Scientist: The target is the putative apoptosis inhibitor iap1 from Pulicidae, possibly just one domain of it: MCAQADWLTESNKLRLKYVLKSERLRTFDKWPFSDESNCSAEKMADAGFYVPNTKQKDLVTCFLCNKELDGWEETDDPWEEHNNHSNKCLLAQSRRPFQDLKESDVPIMYETLFQEFLQEYQNAKHDKRKKDAEQKFDKFKKPSRRNK

The starting design is a 93-residue minibinder: MEEFKKIYFKLRKFFDNPDDLSETEMIELIMILMQLAVLIRKIEKGEADKEEIREELEEIKEALEEVLEDSKDNGNVYEYIFQIYERIKKYLK

How does it sit?

Colleague: The structures, and whether a substitution helps, hurts or leaves binding alone, are computed rather than measured. The binder's second helix supplies most of the interface, with M34 against the target's L16, Y110, L113, F114 and F117. Its first helix adds Y8 and F15.

Scientist: What happens with E23D, T24I and R41Y in the binder?

Colleague: Originally, E23 grazes target K17, T24 rests on target C2, and R41 lies against the target's P107 and I108 while forming a salt bridge with E111. Computed binding goes down, and no reliable pose emerges. Tyrosine cannot keep that charge pair, which may contribute.

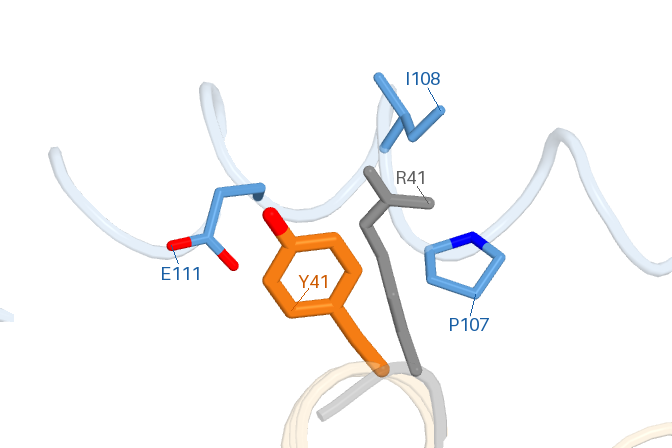
R41Y is shown with the old side chain in gray, the new one in orange, and target P107, I108 and E111 in blue. Only one of the repeated predictions is pictured each time, with dashes for its possible hydrogen bonds; only those that persist from model to model count as bonds in the text.

Scientist: What about I30L, L33N and M34Q?

Colleague: I30 touches target L16, L33 skims target Y110, and M34 occupies the hydrophobic patch I described. This variant is less likely to bind, by the model, and its placement is uncertain. Polar amides may be costly to bury on that surface.

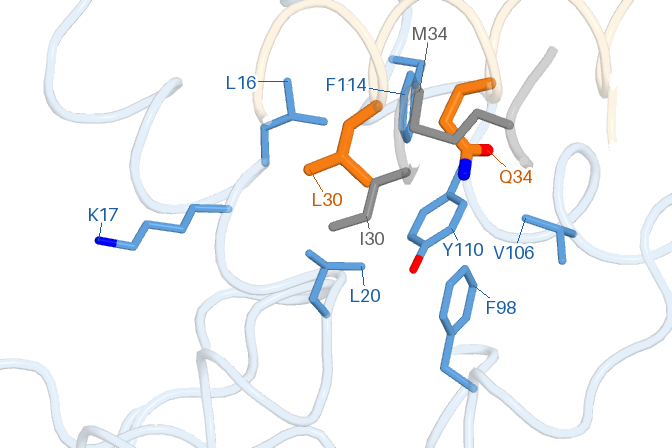
M34Q and I30L appear with target L16, L20, Y110 and F114, among others.

Scientist: And I27V with V38A?

Colleague: I27 leans on target K13, and V38 on target E111. The predicted effect is negative, with no dependable pose. Both side chains shrink, so lost packing is a plausible cause.

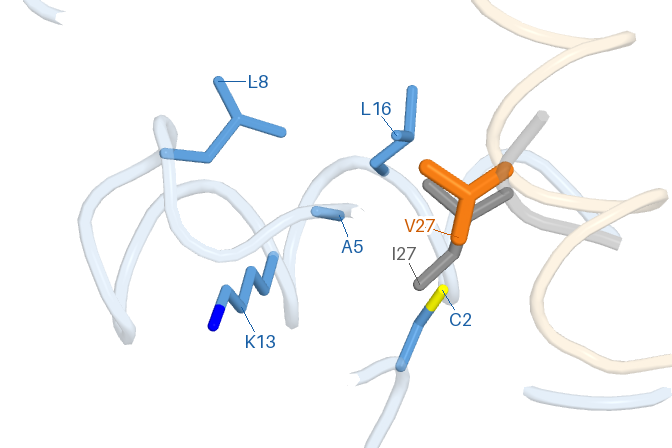
I27V is drawn with target C2, A5, L8, K13 and L16.

Scientist: How do Y8R, F15Q and L33Y fare?

Colleague: Y8 and, faintly, L33 touch target Y110, while F15 meets target L20. Computed binding holds about level. R8 forms a salt bridge with target E103, Y33 hydrogen-bonds to that glutamate and rests on target Y110, and Q15 still meets target L20. However, binder M34 loses target L113 and F117, perhaps offsetting the gains. The start remains the running best.

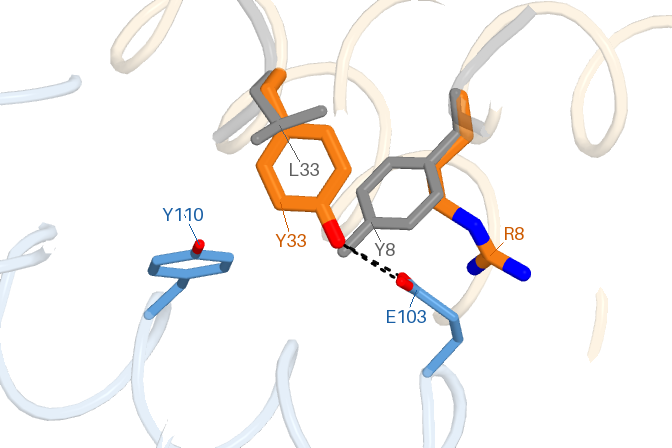
Y8R and L33Y appear by target E103 and Y110, with the old binder overlaid on the new pose.

Scientist: What do I30E and R41Q do?

Colleague: They replace the isoleucine on target L16 and the arginine paired with target E111. The variant is inferior by the score and cannot be placed with confidence. A carboxylate beside leucine, the missing salt bridge, or both could be responsible.

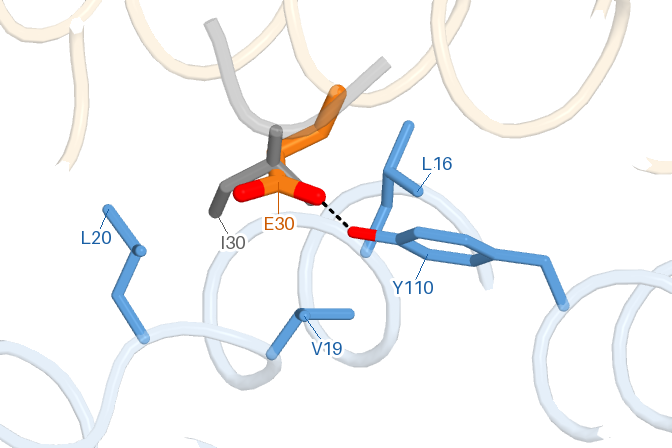
I30E is shown among target L16, V19, L20 and Y110.

Scientist: And D19Q, M26Y and A37M?

Colleague: D19, in a binder loop, pairs with target R26; M26 contacts target L20; and A37 sits against target P107 and Y110. This is expected to be a weaker binder, with no settled pose. The larger side chains at 26 and 37 may crowd the interface.

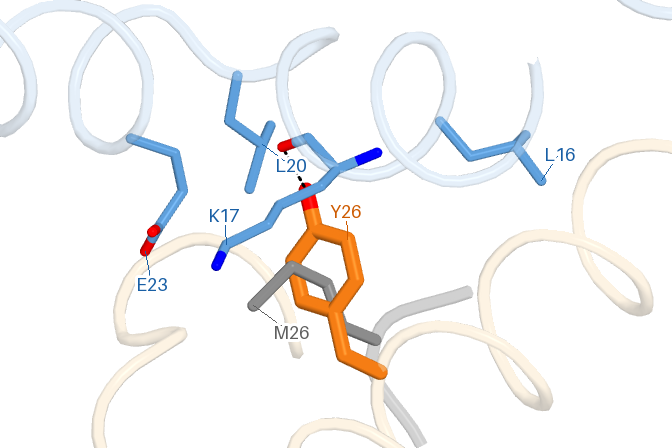
M26Y appears with target L16, K17, L20 and E23.

Scientist: What comes of I27A with R41E?

Colleague: I27 contacts target K13, and R41 the target's P107, I108 and E111. Computed binding goes down, leaving the pose unresolved. The new glutamate could repel target E111, while alanine offers less packing surface.

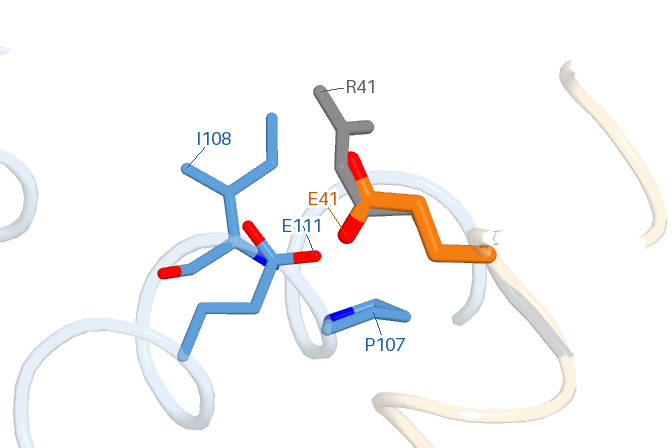
R41E is drawn by target P107, I108 and E111, with the variant overlaid on the earlier pose.

Scientist: How about I27L, M31F and E66Q?

Colleague: I27 meets target K13, M31 lies on target W7 and L16, and E66 in the third helix brushes target Q4. The predicted effect is neutral, so these are not kept. L27 reaches target K13, L16 and K17; F31 contacts target W7, F114 and Y121; and Q66 settles on target Q4. Binder E59 also gains polar links to target Y121 and K125. The contacts don't explain why this brings no benefit.

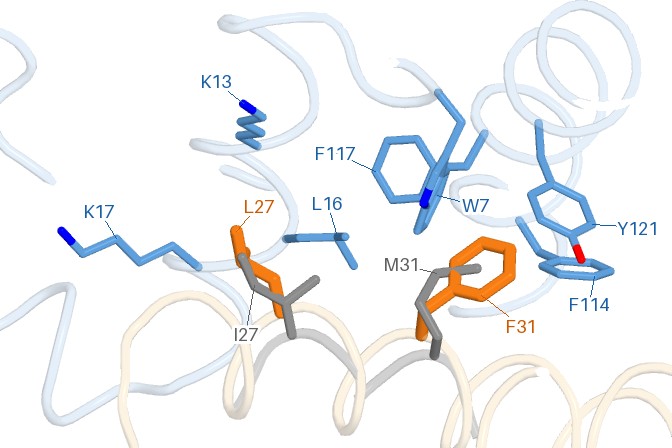
M31F and I27L appear with target residues including W7, K13, L16, K17, F114 and Y121.

Scientist: And F15I with D19R?

Colleague: F15 rests on target L20, and D19 bridges to target R26. The variant is comparable by the score. I15 keeps the leucine contact, while R19 finds no steady partner, suggesting that this salt bridge is dispensable.

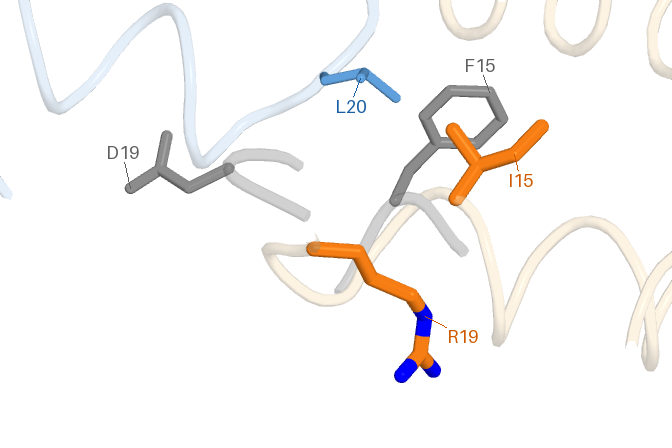
D19R and F15I are shown with target L20, the old binder superimposed on the new pose.

Scientist: What follows from M34V, Q35F and A63N?

Colleague: M34 spans the hydrophobic patch, Q35 touches target F114, and A63 grazes target Q4. Computed binding is essentially unchanged. V34 retains only target Y110, F35 lies against target Y121, and N63 just reaches that tyrosine. The added ring may compensate for the smaller, still nonpolar valine.

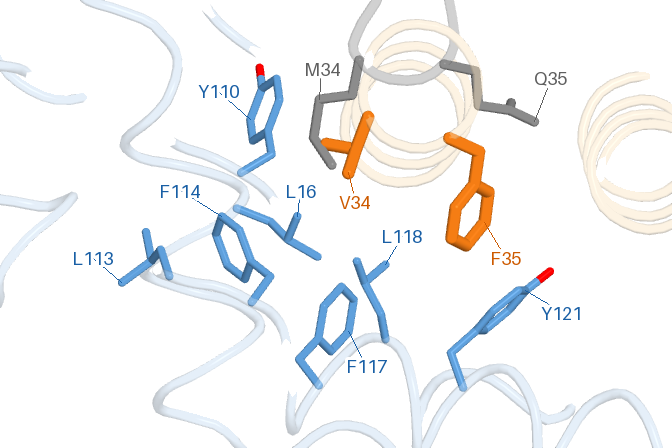
M34V and Q35F appear with target residues including Y110, F114, F117 and Y121.

Scientist: What about Y8N and L33W?

Colleague: Both old residues touch target Y110, L33 only lightly. The variant is about as likely to bind, by the model. The pose shifts: W33 meets target F98 and N8 brushes target E103, but contacts with target W7, F117 and P107 are lost. It looks like an even trade.

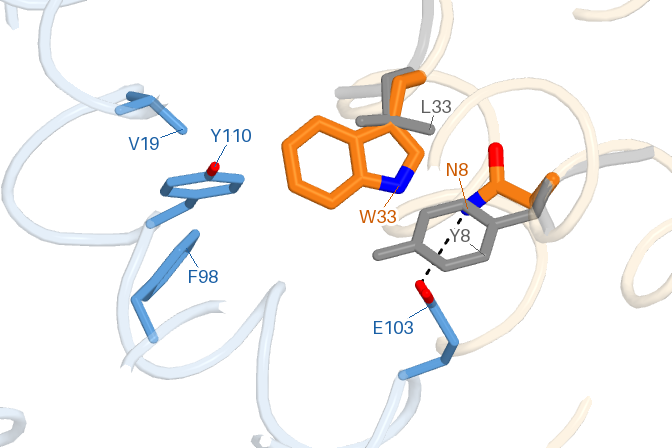
L33W and Y8N are drawn with target V19, F98, E103 and Y110, the old binder overlaid on the new pose.

Scientist: And E23L with Q35N?

Colleague: Binder E23 skims target K17, and Q35 rests on target F114. The predicted effect is negative, without a trustworthy pose. Removing an acid near lysine or shortening residue 35 might matter, but these modest contacts offer no clear explanation.

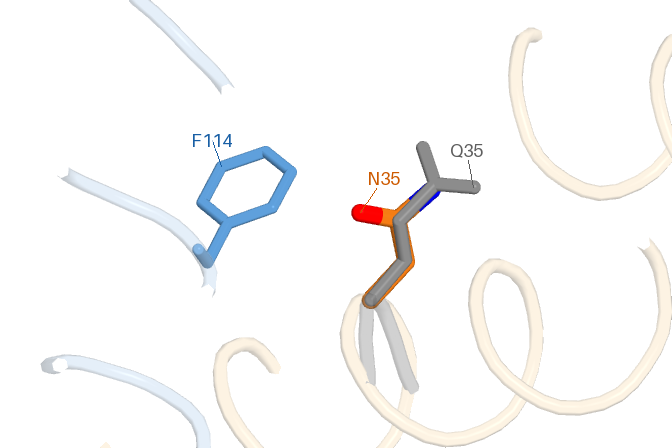
Q35N appears beside target F114, with the variant superimposed on the earlier pose.

Scientist: How do A37Y and D70A turn out?

Colleague: A37 nestles against target P107 and Y110, while D70 hardly reaches target M1 and C2. The variant is inferior by the score, with no convincing placement, so the start is still the running best. Tyrosine may be too bulky at 37, as methionine may be.

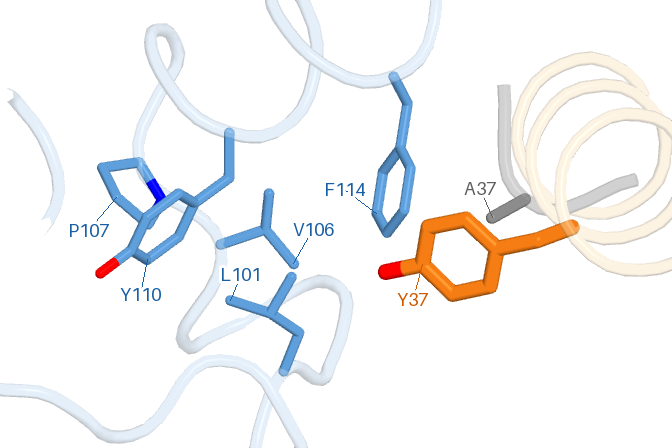
A37Y is shown among target L101, V106, P107, Y110 and F114.

Scientist: What about F15L, D16H and E59N?

Colleague: F15 lies on target L20, while D16 and E59 have no steady target contact. Computed binding goes up sharply, and this becomes the running best. H16 now rests on target Q99, whereas L15 only grazes target L20 and N59 target Q4. Binder R12 gains a hydrogen bond to the backbone of target F98 and contact with target V106. Binder Y8 reaches target P107, though M31 loses target W7. The first helix may be seated better, but no single substitution can take the credit.

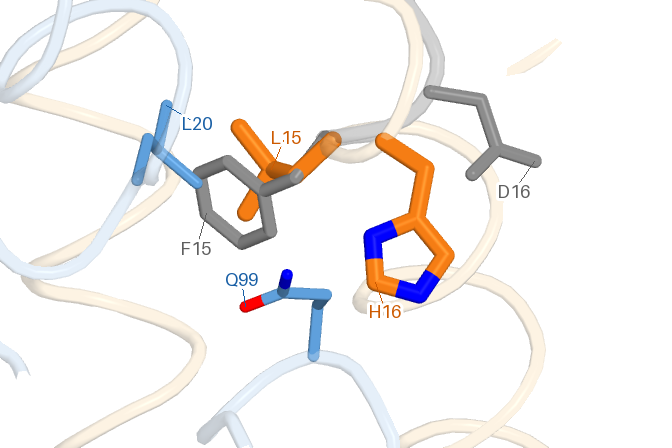
D16H and F15L appear with target L20 and Q99.

Scientist: And adding M26I and I30A to that design?

Colleague: There, M26 touches the target's L20 and E23, and I30 the target's L16, V19 and L20. The variant is expected to be a stronger binder and becomes the running best. I26 keeps those partners and adds target K17, while A30 touches only target L16. Binder E23 and I27 also settle against target K17, and H16 against target F98. A smaller residue at 30 may let its neighbours approach, although the two substitutions are not tested separately.

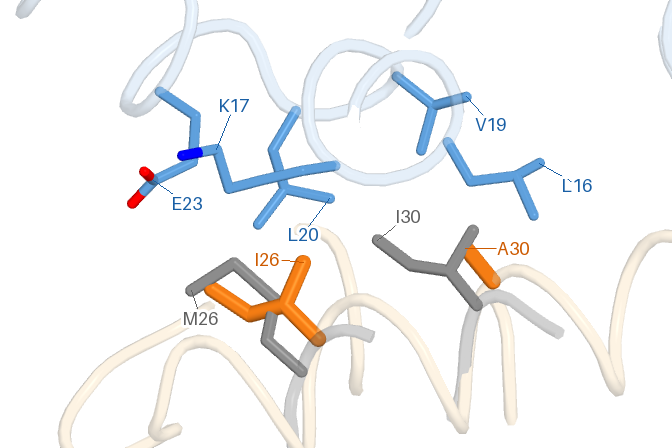
M26I and I30A are drawn with target L16, K17, V19, L20 and E23.

Scientist: Which design is best overall?

Colleague: The one carrying F15L, D16H, M26I, I30A and E59N. It is far superior to the start by the score, with a confidently predicted interface: MEEFKKIYFKLRKFLHNPDDLSETEIIELAMILMQLAVLIRKIEKGEADKEEIREELENIKEALEEVLEDSKDNGNVYEYIFQIYERIKKYLK

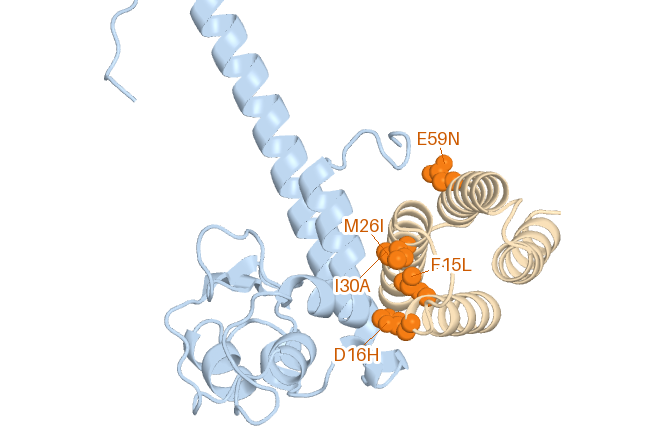
The whole final complex shows the target in pale blue and the binder in pale orange, with side chains that differ from the start as orange spheres.

Scientist: So what does this target want from a binder?

Colleague: The predictions favor a helix presenting a nonpolar face to the target's L16, Y110 and F114. Binder M31, L33, M34 and V38 supply that face, with small alanines at 30 and 37 and sizeable aliphatic side chains at 26 and 27. Charge pairs flank it: binder R41 and K45 with target E111, and binder E23 with target K17. They also favor a first helix whose Y8, R12 and H16 engage the target's stretch from F98 to Y110.

Since substitutions come in groups, the cautions are tentative. The predictions argue against bulk at binder position 37, an acid at 30, a polar residue at 34, shortening 27, and replacing E23 or R41.